# Substitutions in a minibinder against a Kocuria SRPBCC family protein

The target was an SRPBCC family protein from Kocuria.

Target sequence: MLLLVPPWLLLRADLPWWAAAGWPVVGAAACTAVGRWARRAPRHERVVLEDEWTSGLPPAQALDRLAEHFAAERAGVRREHRRVVVTVGSDLRFRLTGAASARGRRALPAELTVTATDTGSGSVLRARCRDDLGWYARMPAWVPRRAAERTAHLVDTARVLTGAASDRVDRS

Starting minibinder: MEGYTEEALEFIWPSLVPYGDWPPFEEFKKLTADEFIEIFERNFPDPEMVEEAREILEEVREARRRRQ

Computed backbone of the complex, before any changes:
């Protein structure tokens, strides 16, 4: 349903209630044009990194630590029962600045999803991190390389925040 | 487009063309920031996205001036 696409923009705009009331006409036209172009072209192959590790933290505590860290870094964070979803960067900013500066390249959009399963003595964490780039007619090779670096960094951060606490507690 | 090299514009333009009606690349290169935003707003009539795009273009222009 095309009206569901604007809610992502509304969340970015922080004005969901009145935009839902005023957007149906304008949003439908814009989404139809974008949707037709996106549907016609094959999607780029997303850069995806998956990882799994154990943590000594209970599932809720591990996910809360991740949520707190990324929220402190001003990432988009959605905390669910057994899952945290972290969104970083901005497709718009990356499109307009990614080729222009190193700072712009750091805006590459990505999504990290971490799920936690209880093991009785801690948790097993599964991470899936993917680039969140929109469709490109032509994507230069440096973009997937930057996406690989960004996804790797996000997963490594999640491992450190939850794995380092479980690996070595050198206390007596 | 002020503050952008042609190489950067060769990245930007193809990323926008599927999402609306944009001028050919040769005309796109010559757009001022205000002209770009006018076209952007027609294709993406979200005031906060438009303002974000305006801020980004200003940041790029300022960064280029500092490097002279």
């Amino acid at each position: 349903m095309l009206l569901l696409v604007p809610p992502w923009l509304l969340l970015r705009a922080d004005l969901p209630w009145w935009a839902a009331a005023g957007w149906p006409v304008v949003g439908a036209a814009a989404c139809t044009a974008v949707g037709r172009w996106a549907r016609r072209a094959p999607r780029h192959e997303r850069v995806v990194l998956e990882d799994e590790w154990t943590s000594g933290l209970p599932p809720a505590q591990a996910l809360d630590r991740l949520a707190e860290h990324f929220a402190a870094e001003r990432a988009g964070v959605r905390r669910e029962h057994r899952r945290v979803v972290v969104t970083v960067g901005s497709d718009l900013r990356f499109r307009l600045t990614g080729a222009a500066s190193a700072r712009g390249r750091r805006a590459l959009p990505a999504e990290l999803t971490v799920t936690a399963t209880d093991t009785g003595s801690g948790s097993v964490l599964r991470a899936r991190c993917r680039d969140d780039l929109g469709w490109y007619a032509r994507m230069p090779a440096w973009v997937p390389r930057r996406a690989a670096e960004r996804t790797a960094h996000l997963v490594d951060t999640a491992r450190v925040l939850t794995g380092a606490a479980s690996d070595r507690v050198d206390r007596s | 487009m002020e503050g952008y090299t042609e190489e950067a514009l060769e990245f930007i333009w193809p990323s926008l063309v599927p999402y609306g009606d944009w001028p050919p690349f040769e005309e796109f290169k010559k757009l001022t920031a205000d002209e770009f935003i006018e076209i952007f707003e027609r294709n993406f009539p979200d005031p906060e996205m438009v303002e974000e795009a305006r801020e980004i273009l200003e940041e790029v222009r300022e960064a280029r001036r500092r490097r002279q």

All structures were computer models, and every effect on binding was predicted by evaluating those models, not measured.

## Helices 3 and 4 and the surface around target L92 and L96

The first mutant changed V to H at position 60, in the binder's helix 4, and predicted affinity stayed about the same. Valine had only grazed target T97, and histidine lay just as loosely against target A100. With so little contact either way, there was probably little to gain or lose. The starting design was kept.

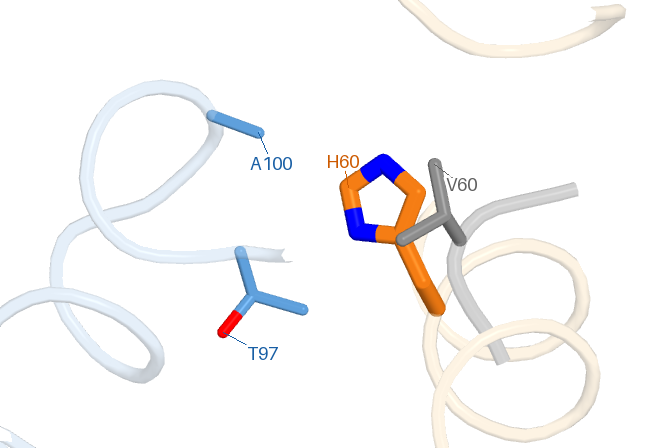
V to H at position 60 near target T97 and A100, with the old side chain gray, the new one orange and target residues blue. Here and below, any dashes link polar atoms that lie close in one sampled model; a bond that most other predictions lack is treated as absent in the text.

Changing A to N at position 33, in helix 3, gave a higher predicted affinity. Neither residue made a lasting contact with the target, so the contacts did not explain the gain. This mutant became the best design so far, and N33 was carried forward.

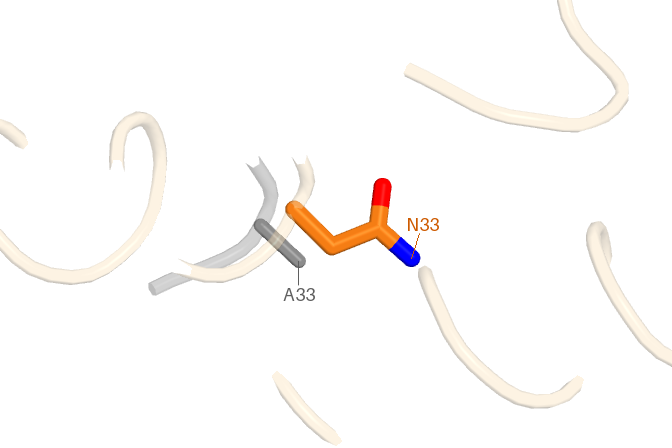
A to N at position 33, with no target residue near enough to be drawn.

The next mutant combined Y to E at position 4, I to A at position 12 and E to D at position 52, and it ranked lower. Binder Y4, in the N-terminal loop, had rested on target L96 and A100 and hydrogen-bonded to the L96 backbone. I12 in helix 1 had also leaned on target L96, and E52 in helix 4 on target L92. The shorter replacements only skimmed the surface, and binder A8 lost its packing against target A99. Poorer coverage of the target's hydrophobic leucines was a plausible cause, though no single substitution could be blamed.

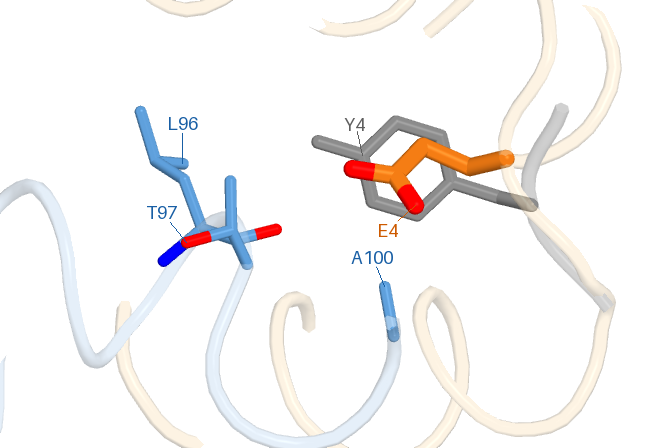
Y to E at position 4, with target L96, T97 and A100.

On its own, E to Q at position 52 was predicted to be harmless. Glutamine, which has glutamate's length without its charge, stayed against target L92 and added a hydrogen bond to target S90. That bond brought no clear benefit, perhaps because it merely replaced bonds to water. E52 was retained.

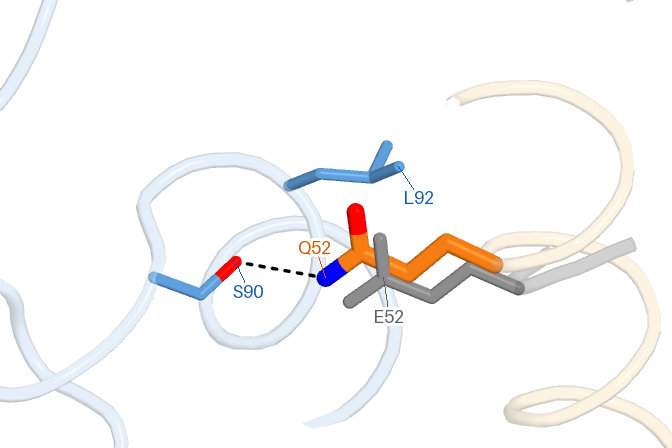
E to Q at position 52, beside target S90 and L92.

A mutant with I to V at position 12, T to S at position 32 and V to H at position 60 was expected to be a stronger binder. Valine preserved the hydrophobic contact with target L96, while position 32, in a binder loop, had no persistent target partner before or after. H60 now settled against target A100, although binder A8 lost its packing on target A99. The histidine alone had made little difference in the starting design, and the source of this gain remained unresolved. All three substitutions joined N33 in the best design so far.

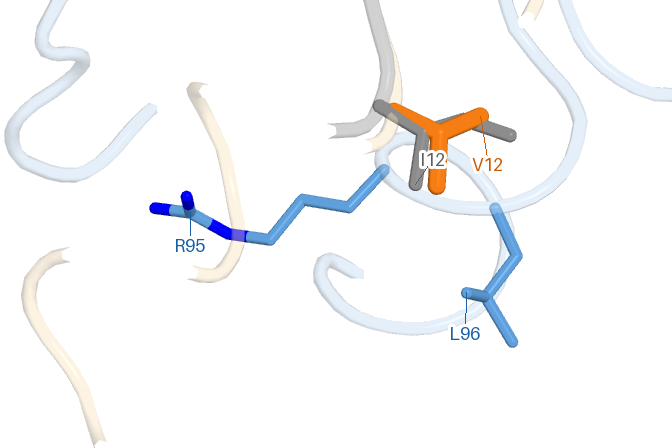
I to V at position 12, next to target R95 and L96.

The predicted effect of A to L at position 53, in helix 4, was negative. Alanine had lightly brushed target L92 and L96, whereas leucine pressed against L96. Added hydrophobic contact often helps, so the loss suggested that a larger side chain was hard to accommodate here. Alanine stayed.

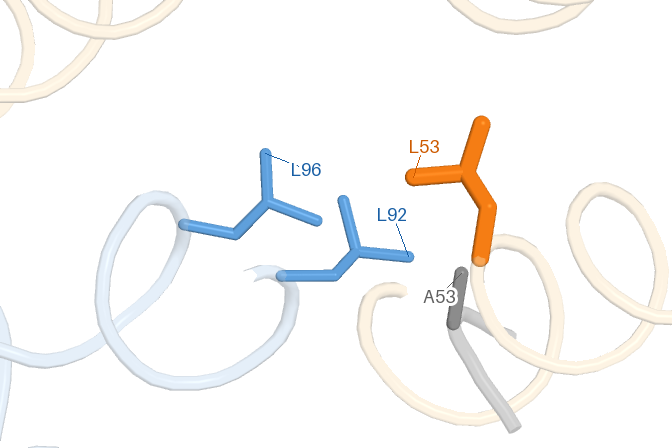
A to L at position 53, facing target L92 and L96.

## The N-terminal loop and the faces of helices 1 and 4

With Y to F at position 4, the design ranked about level with the best design so far. Removing the hydroxyl removed the hydrogen bond to the backbone of target L96, and the ring now lay on target T97 and A100 instead of L96 and A100. The bond therefore seemed dispensable as long as an aromatic ring remained. The substitution was not adopted.

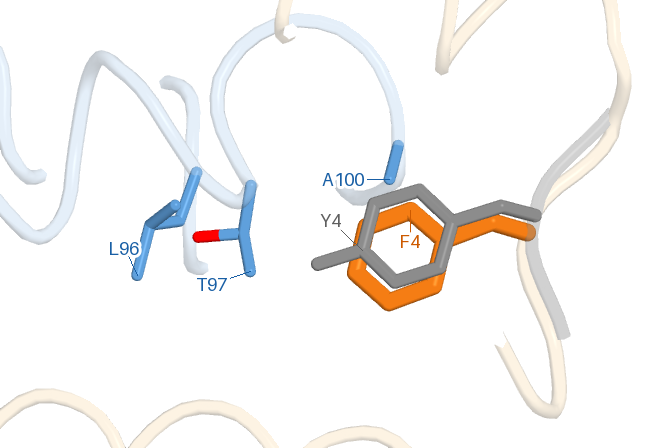
Y to F at position 4, alongside target L96, T97 and A100.

Together, A to S at position 8, F to L at position 11 and F to Y at position 40 made predicted affinity much lower. Binder F11, in helix 1, had nestled among target F94, R95, A99, Y136, P140, W142 and V143, a largely hydrophobic and aromatic pocket. Leucine reached only A99. Binder S8 still met target A100, and Y40 in helix 3 still met target L92. The poorly filled pocket was the leading suspect, but the substitution at position 11 was not tested alone.

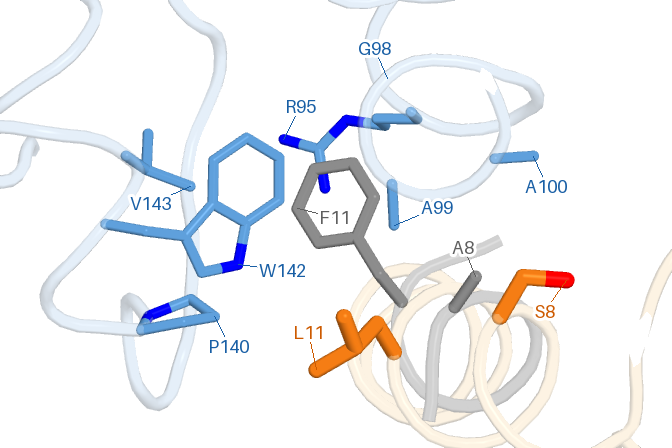
F to L at position 11 and A to S at position 8, among target R95, A99, A100, P140, W142 and V143.

Substituting I to M at position 56, in helix 4, was predicted to be very harmful. Methionine kept isoleucine's contacts with target L92, R93 and L96 and added T97. Nearby, binder E52 left target L92 and formed a salt bridge with target R93. These contacts did not readily explain so large a loss. Possibly the branched, less flexible isoleucine fitted more snugly, and it was retained.

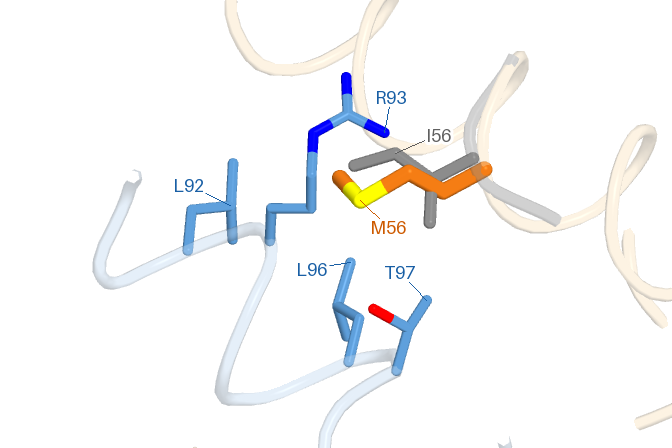
I to M at position 56, against target L92, R93, L96 and T97.

The mutant carrying A to G at position 8, F to G at position 11 and E to D at position 59 was expected to be a weaker binder. G8 made only faint contact with target A99 and A100, and G11 left the pocket essentially empty. In helix 4, E59 had formed salt bridges with target R93 and R103, but the shorter aspartate reached only R93. Binder L16 gained a contact with target L96. Lost packing, the missing salt bridge and glycine's tendency to loosen helices could all have contributed.

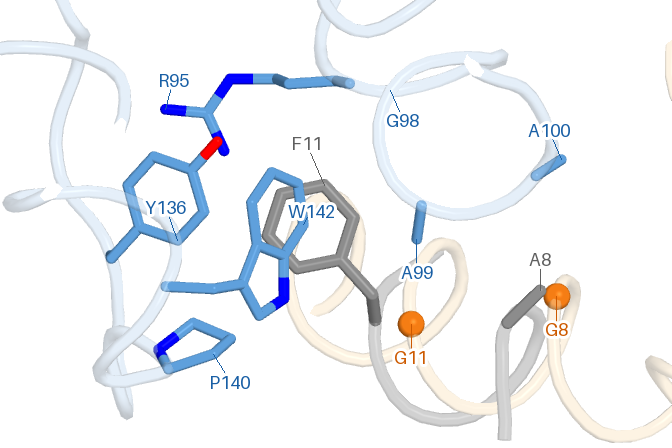
F to G at position 11 and A to G at position 8, with target R95, A99, A100, Y136, P140 and W142.

After Y to L at position 4, the design ranked far lower. Tyrosine had covered target L96 and A100, but the leucine mutant could not be placed reliably on the target, leaving its contacts unknown. Since phenylalanine had been tolerated, the position appeared to need a broad, flat ring more than hydrophobicity alone.

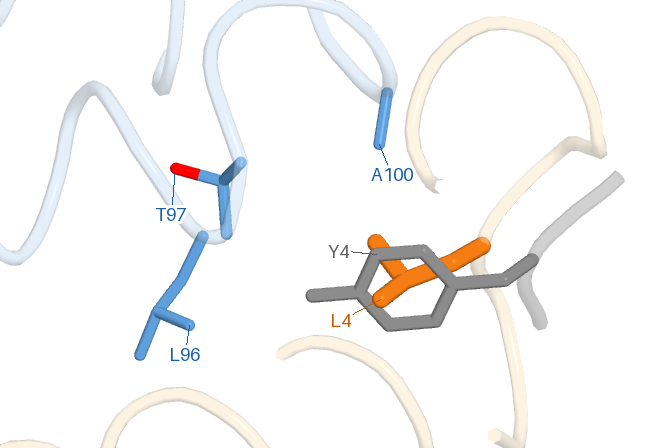
Y to L at position 4, overlaid on the earlier design's pose, with target L96, T97 and A100.

Combining A to F at position 8, S to D at position 15 and P to G at position 18 had a strongly negative predicted effect. Binder A8 had sat against target A100, and S15 against target R95 and Y136, with a backbone hydrogen bond to R95. P18, in the loop after helix 1, had rested on target W135 and made a backbone hydrogen bond to target R39. The mutant's modelled arrangement was too uncertain to interpret. Crowding at position 8, a charge in close quarters at 15 and a floppier loop were all possible causes.

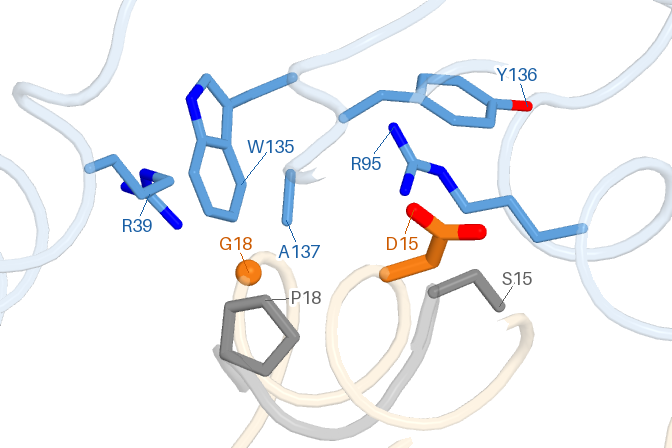
S to D at position 15 and P to G at position 18, near target R39, R95, W135, Y136 and A137.

Predicted affinity was much lower with A to K at position 53. Alanine had sat at the fringe of target L92 and L96, and no dependable placement emerged for the lysine mutant. A long, charged side chain would plausibly suit a tight spot beside leucines poorly, in keeping with the milder loss from leucine at this position.

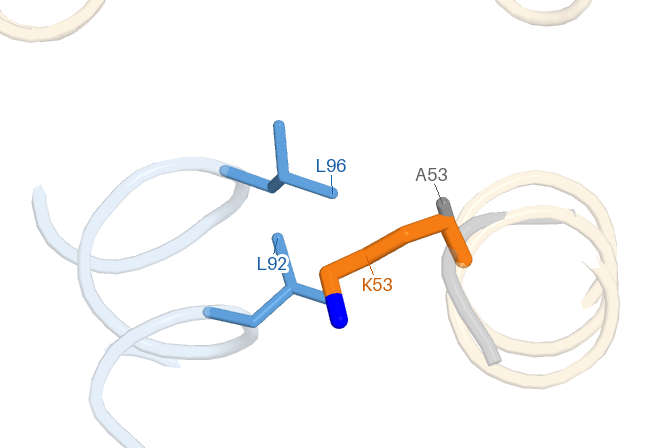
A to K at position 53, superimposed on the earlier design's pose beside target L92 and L96.

## The target's loop around A137 and its neighbouring helices

The substitution P to W at position 14, in helix 1, was predicted to be very helpful. Proline had packed only against target R138. Tryptophan lay against both A137 and R138, and its backbone hydrogen-bonded to the backbone of A137. Binder A8 also gained packing on target A99, and binder P18 on target Y136.

Proline lacks a backbone amide hydrogen and constrains helix geometry, so removing it may have let the main chains pair, while the large indole ring supplied more surface. No other replacement was tried to separate these effects. This mutant became the best design so far.

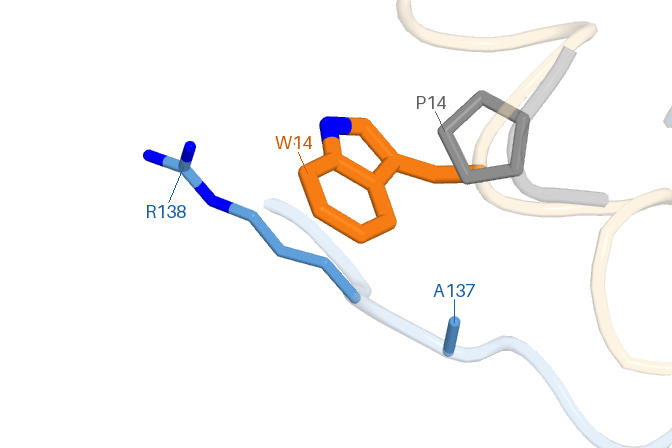
P to W at position 14, beside target A137 and R138.

On that background, F to L at position 11, F to Y at position 40 and E to K at position 59 gave what was expected to be a far weaker binder. F11 had filled the target's pocket, F40 had touched target L92, and E59 had paired with target R93 and R103. No trustworthy complex was obtained for the mutant. Lysine may have been repelled by the arginines, but the other two substitutions had already appeared together in a mutant that ranked far lower, so the charge reversal could not be singled out.

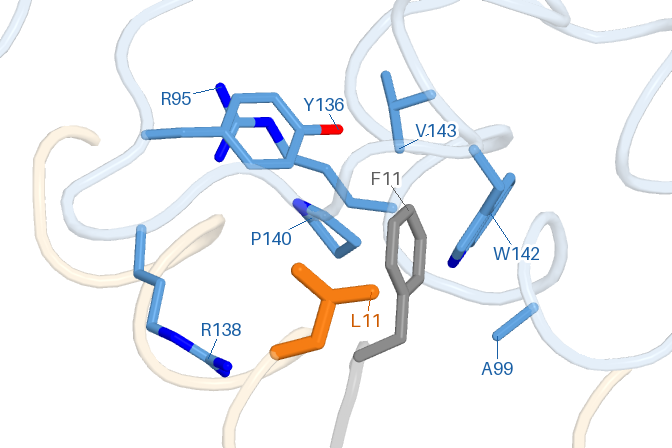
F to L at position 11, amid target R95, A99, Y136, R138, P140, W142 and V143.

The mutant with A to R at position 53 ranked far lower than the best design so far. Where alanine had just reached target L92 and L96, arginine packed against L96, and binder I56 gained contact with target T97. Farther away, binder W14 lost its hydrogen bond and packing with target A137, and binder P18 lost target Y136. Bulk at position 53 may thus have shifted the binder enough to disturb another part of the interface.

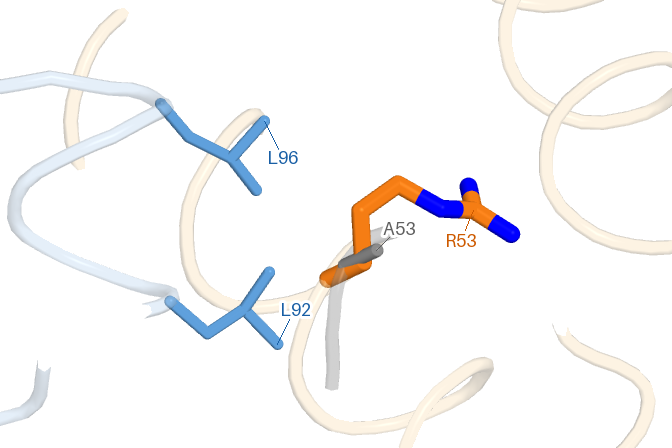
A to R at position 53, with target L92 and L96.

For A to E at position 8, W to P at position 14 and A to L at position 53, the joint predicted effect was strongly negative. Binder E8 kept target A100 but lost A99. P14 lost the backbone bond and only grazed target A137 and R138, while L53 scarcely met target L92 and L96. Binder Y4 also slipped off target A100, and P18 off target Y136 and A137. New hydrogen bonds, between binder P18 and target R39 and between binder E52 and target S90, did not compensate. The result agreed with the single substitutions at positions 14 and 53, leaving the role of E8 unknown.

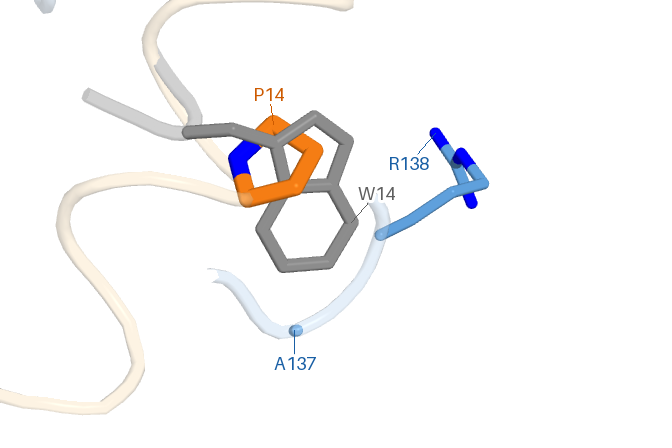
W to P at position 14, near target A137 and R138.

## The interface as a whole

The best design overall was the mutant that introduced W14: MEGYTEEALEFVWWSLVPYGDWPPFEEFKKLSNDEFIEIFERNFPDPEMVEEAREILEEHREARRRRQ

It carried I to V at position 12, P to W at position 14, T to S at position 32, A to N at position 33 and V to H at position 60. It ranked far higher than the starting design, and its interface was modelled with confidence.

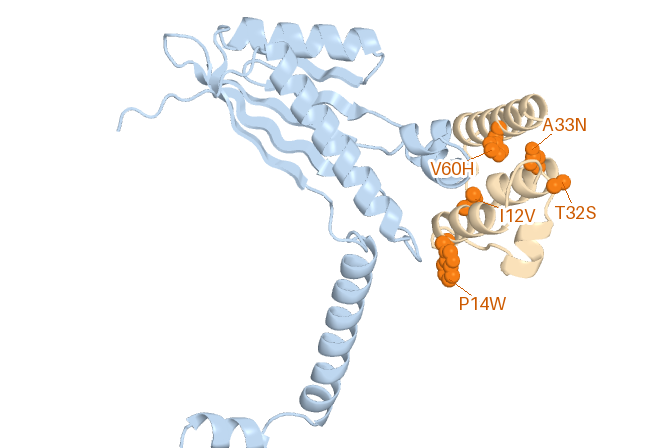
The final complex, with the target pale blue, the binder pale orange and side chains that differ from the start as orange spheres.

Along helix 1, the predictions favored phenylalanine at position 11 in the target's hydrophobic pocket, although that evidence came only from combined substitutions, and tryptophan at position 14 against target A137 and R138, the clearest single gain. Small A8 and S15 lay close to the target, while binder P18 and Y19 covered target W135.

Around target L92 and L96, the predictions favored an aromatic ring at binder position 4, alanine at 53 and isoleucine at 56, accompanied by hydrophobic V12, F36 and F40. Position 52 accepted glutamate or glutamine, and glutamate at 59 had the charge and reach for both target R93 and R103. N33 was favored for reasons the contacts did not reveal, and V12, S32 and H60 only as a group.

The predictions argued against leucine at position 4, proline at 14, methionine at 56 and every larger residue tried at 53. They also disfavored the combinations that shrank F11, shortened or reversed the charge of E59, or replaced A8, S15 and P18 together.